Recognition of a YaeQ Family Protein by a Nanobody

The target is a YaeQ family protein from Planctomycetota: MRMGFEVSVNDYDRELYTTFKTVLEQREGESSVHVLLKVLAVAIYYEPGIVIEPVDVDPQYRPDLLVRDVSGFPKLWIECGQVTTTKLDKLASRYPDAAIAVVKRYPREVDNLYERVEKEVRRPWGITYVSFSPDFVDTAANHVSGKNTCVTILSGNEFQLVINDVHYETALYRKSHEAPGYRGKRSP

The starting design is a nanobody of 125 residues: DVQLVESGGGLVQPGGSLRLSCAASGRTISNRIMGWFRQAPGKEREFVVAIGSNGNTYDAVSLEGRFTISRDNAKNTVYLQINSLRPEDTAVYYCASGRPFVNEHPFLPGSYAYWGQGTLVTVSS

The predicted pose of the binder on its target:
């Protein structure tokens, strides 16, 4: 089923104010939750050139979202919802310069995957995670229809979504892995 | 969006020091992570140093603290101070900028949306 989205992105942290328009094909068996996660990921990770579900990127795997560098190689690879540690391990190995972002519904889903990635992925330090409060995505997904008007507002860790005139708020939960051989130094 | 131009590269002697500059235009860099990467002939691009929007810095431990990043917001410029230069420091040095207010992993090239053209540093006797 084809679904239209017009998303007004208001990211105060990045001083980014833009409108993103897209038509998504909801695949057979794909939930409205997964469709909404992709739209929310666009709002959080937006930059010019972001594409949804591009083909011919990798012989085995298709990203949910992708940003390419100027040479056409993956720069930011985004996975929404379910993703295996096998896939993440192969992506991190094949695209060592790419950042990999995983977008989940709520913090426990992030923590569960994070713990497995720590054990099973050889180069986890390029993988980051974001999720929402426990009921945010599932509840908002009930308002996804064939034509959708969305406003997103991001400031700090506070995220707001207006979808088809229904307003939701959440905190963002973020996680990342430590990288060996690098150090941070506070100033001042 | 932001354009980055590196300068200050050249031929230096081992044990010497060099200061590279990265002038940014189009947008302010004060709210961005800024990083320096390098690529030696036949080698992969590698992370050198970065400075976050909050002023925290990051460096590769293998470089033994010889590389220091600083930022001058009034000039919209970042600097790379390289001390105790060695022949293995010979490389093209690239300046890179992240998106405003984004705190992503500074050591990954994918965390940076904008790149300069590079400046060559050659260390020879």
């Amino acid at each position: 089923m084809r679904m239209g989205f017009e998303v007004s992105v208001n990211d105060y942290d990045r001083e980014l104010y833009t409108t993103f328009k897209t038509v998504l094909e909801q695949r057979e068996g794909e939930s409205s939750v997964h469709v909404l996660l992709k739209v929310l990921a666009v709002a959080i990770y937006y930059e010019p050139g972001i594409v949804i579900e591009p083909v011919d990127v990798d012989p085995q795997y298709r990203p949910d979202l992708l940003v390419r560098d100027v040479s056409g190689f993956p720069k930011l690879w985004i996975e929404c919802g379910q993703v295996t540690t096998t896939k993440l391990d192969k992506l991190a190995s094949r695209y060592p310069d790419a950042a990999i972002a995983v977008v989940k519904r709520y913090p426990r889903e992030v923590d569960n995957l994070y713990e497995r990635v720590e054990k099973e992925v050889r180069r986890p330090w390029g993988i980051t995670y974001v999720s929402f409060s426990p009921d945010f995505v599932d509840t908002a997904a009930n308002h996804v229809s064939g034509k959708n008007t969305c406003v997103t507002i991001l400031s700090g860790n506070e995220f707001q979504l207006v979808i088809n005139d229904v307003h939701y708020e959440t905190a963002l939960y973020r996680k990342s892995h430590e990288a060996p051989g690098y150090r941070g130094k506070r100033s001042p | 969006d932001v354009q980055l131009v590196e300068s200050g590269g050249g031929l230096v002697q081992p044990g010497g020091s060099l200061r590279l500059s990265c002038a940014a235009s189009g947008r302010t860099i004060s709210n961005r992570i800024m990083g320096w990467f390098r690529q030696a002939p036949g080698k992969e691009r590698e992370f050198v140093v970065a400075i976050g929007s909050n002023g925290n810095t990051y460096d590769a431990v293998s470089l033994e603290g010889r590389f220091t990043i600083s930022r001058d917001n009034a000039k919209n410029t970042v600097y790379l101070q390289i001390n105790s230069l060695r022949p293995e420091d010979t490389a093209v040095y690239y300046c890179a900028s992240g998106r405003p207010f984004v705190n992503e992993h500074p050591f990954l090239p994918g965390s940076y949306a904008y790149w300069g053209q590079g400046t060559l540093v050659t260390v020879s006797s």

Nothing here rests on measurement; every structure and every effect on binding is computed. Numbering is sequential along each chain and follows no antibody scheme.

The nanobody sits on the target in two ways. CDR2 and the adjoining framework run along the target's C-terminal segment, where binder T57, D59 and V61 pair their backbones with target K185, R183 and G181. Binder D59 adds a salt bridge to R183, and framework F47 rests on target Y182. CDR3 spreads over a second surface, with residues 99 to 101 at target D13, R14 and E47, F107 against target W125, A179 and Y182, and residues 108 to 110 at target G126 and D97. Each step mutates the template, the best design so far.

1. Predicted engagement of the target by the F101R, Y112D variant wanes. In the template, binder F101 lies against target D13, and Y112 only grazes target K75. The new charges look complementary to these neighbours, yet the variant cannot be placed reliably, so no contact explains the loss. Both mutations are dropped.

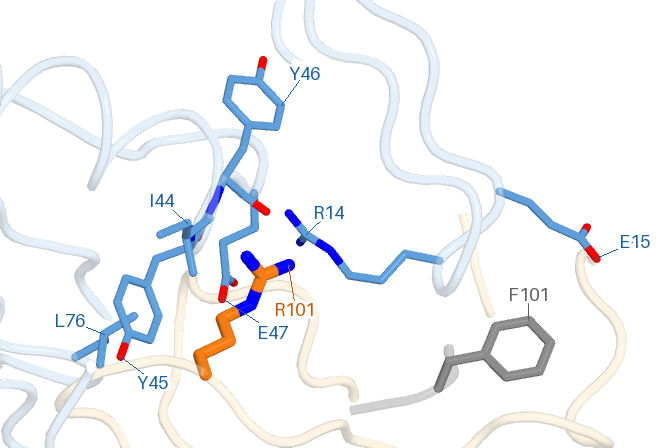
F101R laid onto the template's pose, with the old side chain gray, the new one orange and target residues, including R14, Y45 and E47, blue. Here and below, any dashes link polar atoms that lie close in one sampled model; the description keeps to bonds found in a majority of the models.

2. Introduce Y58N, F101Y, H105I and A113D, and what you get is better predicted binding. Binder H105 hydrogen-bonds to the backbone of target W125 and touches S176; isoleucine instead packs against target W125, G126 and T128, suggesting that this patch suits a nonpolar group. Binder Y101 retains target D13 and adds G156 and a backbone hydrogen bond to R174. Binder N58 makes lighter contact with target G184 than tyrosine does, and D113 stays peripheral. Credit cannot be divided, and all four enter the template.

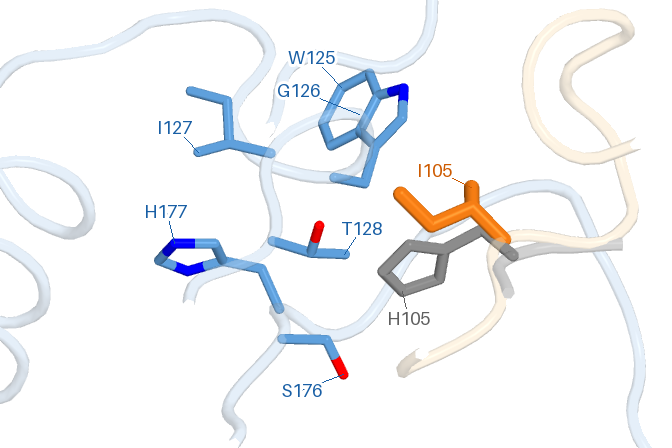
H105I beside target W125, G126, T128 and S176.

3. The outcome of N56L with G110E is a large loss of predicted binding, with no dependable pose. Leucine cannot make the side-chain hydrogen bond from binder N56 to the backbone of target S187. Binder G110 pairs its backbone with target D97, so glutamate there may bring two acids together. The template stands.

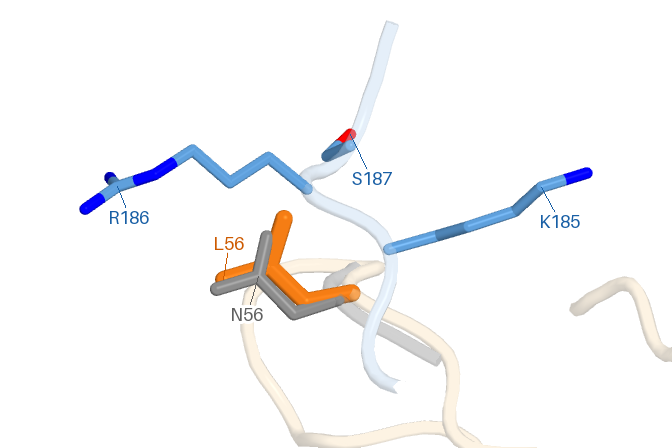
N56L laid onto the template's pose, near target K185, R186 and S187.

4. The binder is altered by P100A, I105L, F107W and G110Y. Its modelled grip stays about as it was. Binder W107 keeps the partners of phenylalanine, while L105 exchanges target W125 for A99. Binder Y110 reaches target K75, L76 and A99, and binder R27 gains a salt bridge to target E15. Against this, position 100 lets go of target D13 and R14, and positions 109 and 110 lose target D97. Gains and losses may cancel, and nothing is carried forward.

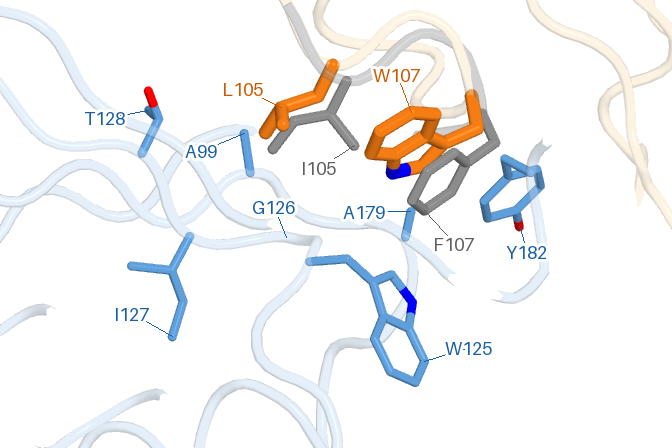
I105L and F107W among target A99, W125, G126, A179 and Y182.

5. Of the template and the N58V, D113W variant, the better predicted binder is the template. Binder position 58 makes only glancing contact either way. Tryptophan at 113 turns a marginal contact into packing on target V70 and K75, but binder Y101 loses target D13. Added surface at the rim apparently need not improve the whole.

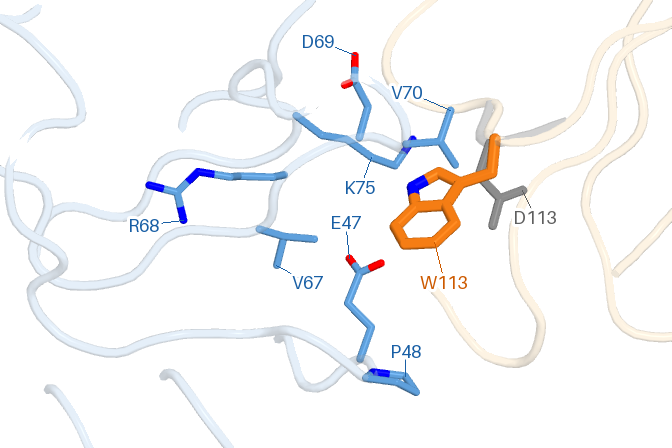
D113W near target E47, V70 and K75, with the template laid onto the new pose.

6. Computed engagement by the D59W, L108Y variant falls sharply, and no reliable pose emerges. Tryptophan removes the charge that pairs binder D59 with target R183. Binder L108 fits against target D97, A99 and G126, where a rigid ring may be too large. Either could be responsible, and neither is kept.

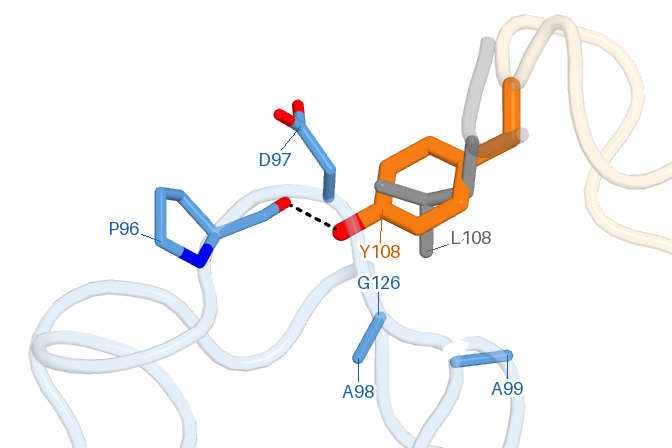
L108Y beside target D97, A99 and G126.

7. Introduce T57W and P109R, and predicted binding declines. Binder R109 preserves proline's packing on target D97 and adds a salt bridge. Binder W57 leans on target K185 but loses threonine's backbone pairing with it, although binder N58 now bonds to that backbone. The pairing may be worth more than the new contacts. The template is unchanged.

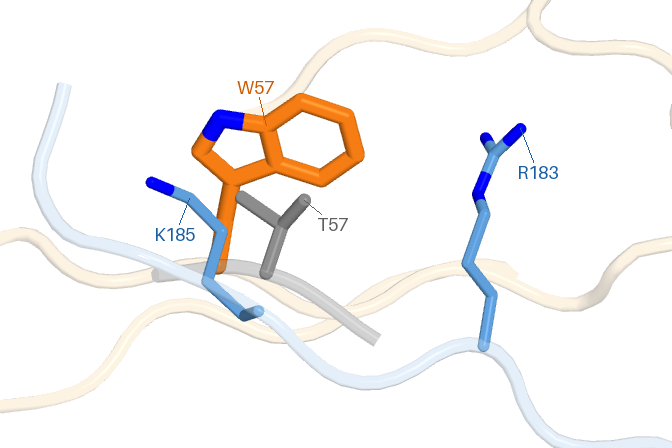
T57W beside target R183 and K185.

8. The outcome of R99P with I105V is a large gain in predicted binding. Proline gives up the salt bridge from binder R99 to target E47, but also removes a positive charge from beside target R14, possibly relieving repulsion. Binder N31 and Y101 now pack on that arginine, and Y101 leaves target D13 and bonds to the backbone of target Y45. The smaller V105 still touches target G126 and T128. Both mutations join the template.

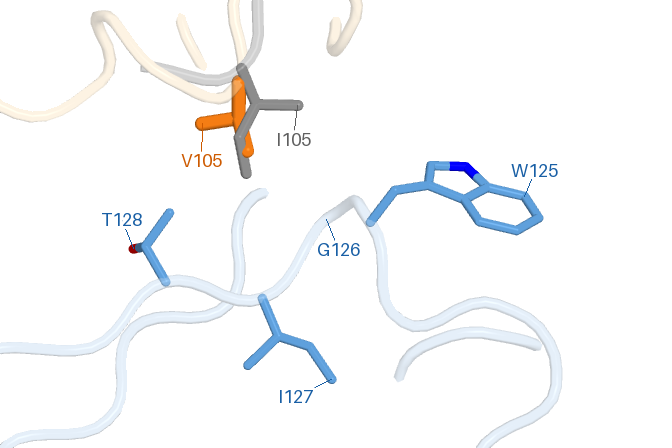
I105V against target W125, G126 and T128.

9. The binder is altered by G110K and D113K. Its predicted grip is greatly loosened, leaving no trustworthy pose. Binder G110 bonds to the backbone of target D97 and binder D113 lies near target E47, so lysines might seem suitable. Target K75 is also close, however, and may repel them. Both are discarded.

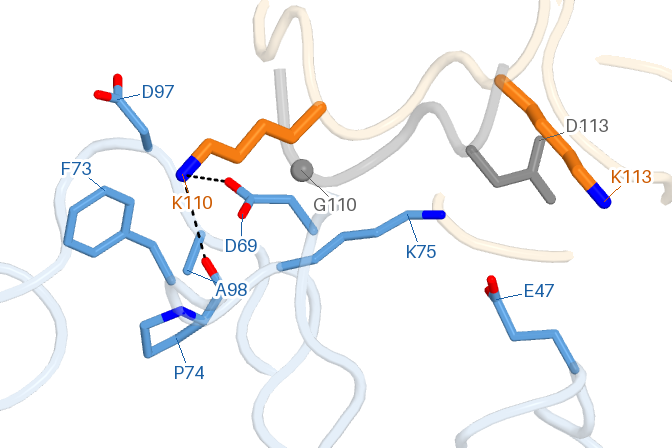
G110K and D113K near target E47, K75 and D97.

10. Between the template and the N54D, F107L variant, the better modelled binder is by far the template. Binder N54 merely brushes target S187, whereas F107 lies against target W125, A179 and Y182. Since tryptophan preserves those contacts in step 4, loss of the aromatic ring is the likelier cause, though the variant yields no firm pose to confirm it.

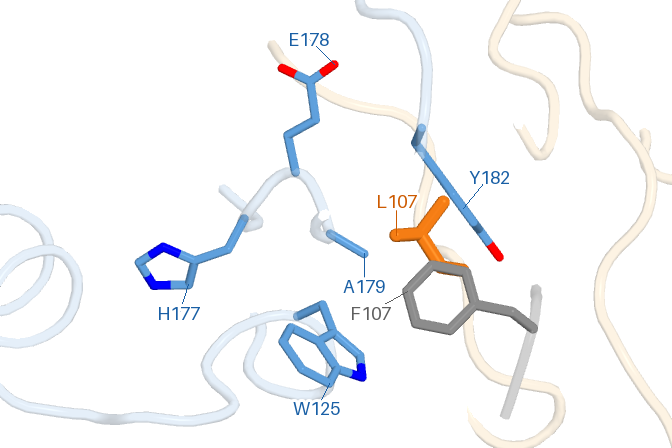
F107L among target W125, A179 and Y182.

11. Predicted engagement by the D59W, P109H variant drops steeply, and its placement is uncertain. The binder loses the aspartate that pairs with target R183 and the proline that rests on target D97. D59W has now accompanied two large losses, which points to the aspartate without isolating it. The template remains.

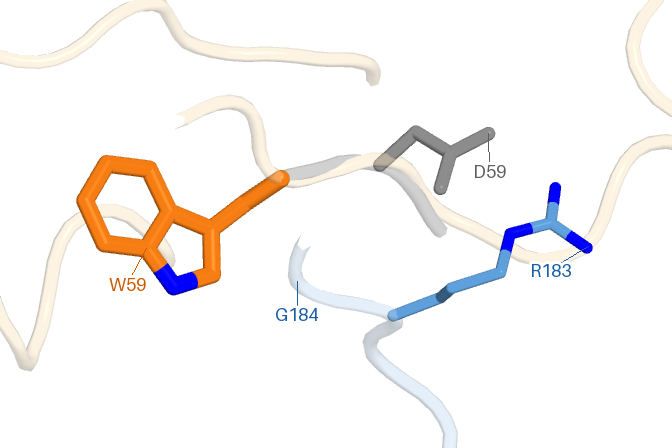
D59W laid onto the template's pose, beside target R183 and G184.

12. Introduce P99R and V102Y, and what you get is an improvement in computed binding. Binder V102 has no lasting contact, but tyrosine reaches target L76 and A99 and hydrogen-bonds to E47, a setting suited to a ring with a polar tip. Binder R99 recovers both its salt bridge to target E47 and its proximity to R14, while binder E104 gains a bond to target S176. Because arginine's removal accompanies a gain in step 8, tyrosine is the more plausible contributor. Both are carried forward.

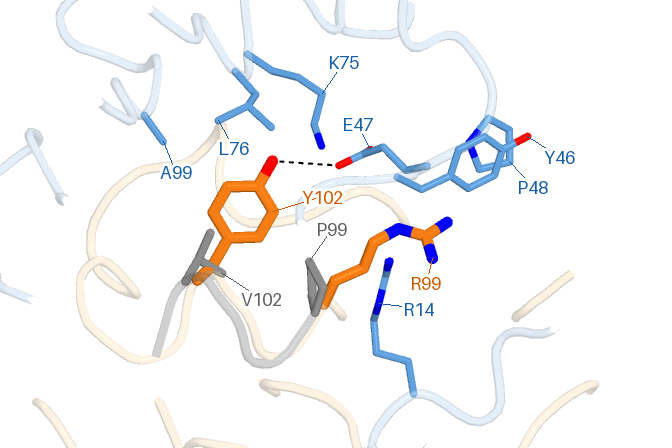
P99R and V102Y near target R14, E47, L76 and A99.

13. The outcome of N31T with R99Q is a gain in predicted binding. Neutral glutamine forgoes the salt bridge to target E47 and hydrogen-bonds to target R14, replacing a like-charge encounter. Binder T31 trades a bond to the backbone of target D13 for packing along D13, R14 and E15. Binder Y102 also gains a bond to target K75. This variant becomes the template.

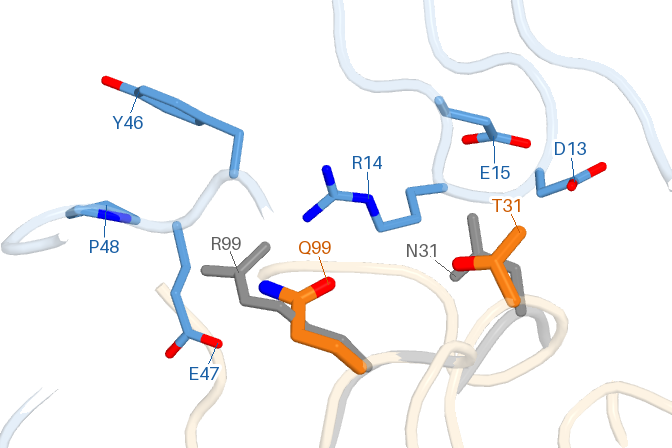
R99Q and N31T beside target D13, R14, E15 and E47.

14. The binder is altered by G55V and N58D. Its expected grip is much loosened, and the pose shifts. Both original residues touch the target lightly; V55 now meets target D13, while D58 has no stable partner. Binder N56 and T57 lose their hold on target residues 185 to 187, and binder A60 and S62 take over backbone pairing with target K185 and R183. This slip in register probably underlies the loss, and the variant is set aside.

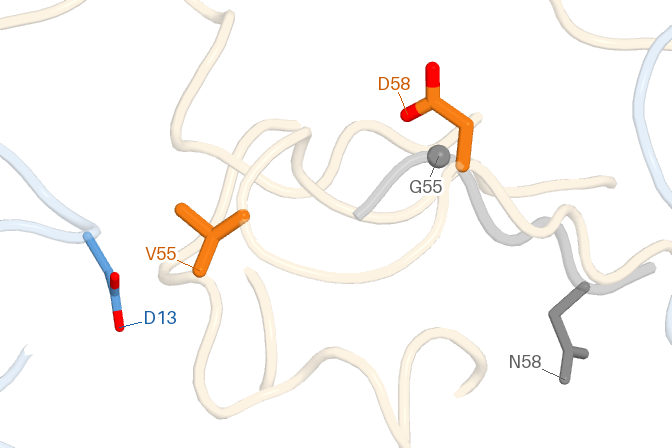
N58D and G55V with target D13, the template laid onto the new pose.

15. Of the template and the R32Y, P100S, Y101N, V105P variant, the template is predicted to bind far better. Binder R32 has no steady partner, but P100 rests on target R14 and V105 on target G126. Binder Y101 packs against target R14, Y45 and E47 and hydrogen-bonds to the latter two, a span asparagine is unlikely to cover. Without a reliable pose, the cause stays unresolved.

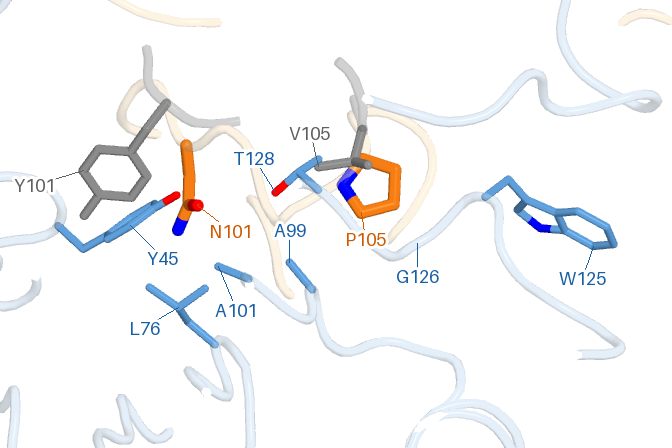
Y101N and V105P laid onto the template's pose, near target Y45, W125 and G126.

16. Modelled engagement by the N58Y, V105P variant weakens greatly. Tyrosine turns a light touch on target G184 into packing, and proline keeps target G126 while adding T128. Elsewhere, binder T31 loses target R14 and E15, and binder V61 loses target R183. Proline may constrain CDR3 unfavourably, but the local contacts do not explain so large a loss. The template is retained.

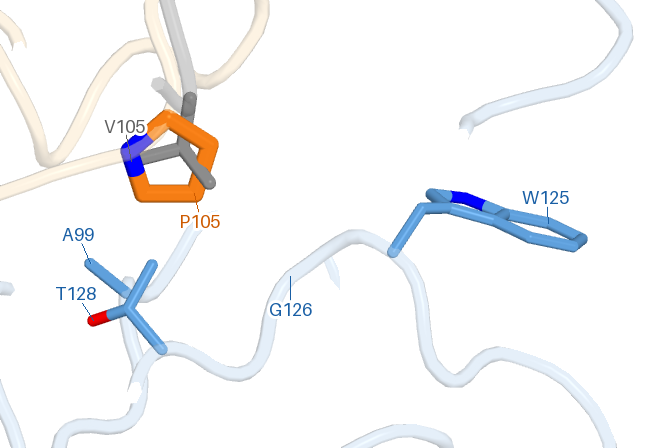
V105P beside target A99, W125, G126 and T128.

17. Introduce N58Y and E104Y, and the result is a decline in predicted binding. Binder Y58 again lies on target G184, while Y104 loses glutamate's hydrogen bond to target S176 and scarcely reaches it. With N58Y common to this step and the preceding one, V105P appears costlier than E104Y. Neither mutation in this variant is kept.

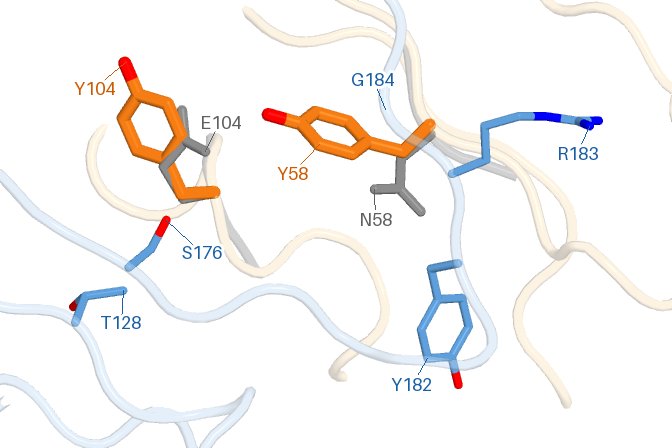
N58Y and E104Y near target S176, Y182, R183 and G184.

The best design is the template from step 13, predicted to bind far better than the start. It carries N31T, Y58N, R99Q, F101Y, V102Y, H105V and A113D: DVQLVESGGGLVQPGGSLRLSCAASGRTISTRIMGWFRQAPGKEREFVVAIGSNGNTNDAVSLEGRFTISRDNAKNTVYLQINSLRPEDTAVYYCASGQPYYNEVPFLPGSYDYWGQGTLVTVSS

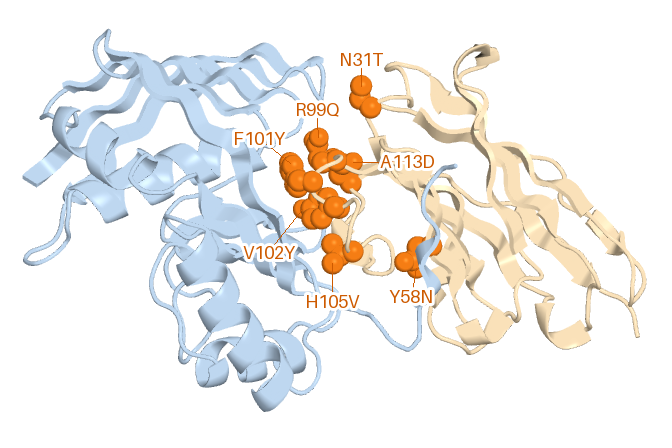
The final complex, with the target pale blue, the binder pale orange and side chains that differ from the start as orange spheres.

The predictions favor a binder that keeps positions 57, 59 and 61 in backbone register with the target's C-terminal segment, supported by asparagines at 56 and 58 and an aspartate at 59 facing target R183. Around target R14 they favor neutral polar side chains, threonine at 31 and glutamine at 99. Tyrosines at binder 101 and 102 combine packing with hydrogen bonds around target E47. Further along CDR3, the preferred residues are glutamate at 104 for target S176, a small aliphatic side chain at 105, an aromatic ring at 107 against target W125 and Y182, and leucine, proline and glycine at 108 to 110 over target D97.

They disfavor tryptophan at binder 57 or 59, loss of the ring at 101 or 107, proline at 105 and charge at 110. Each of these preferences is inferred from mutations made in combination.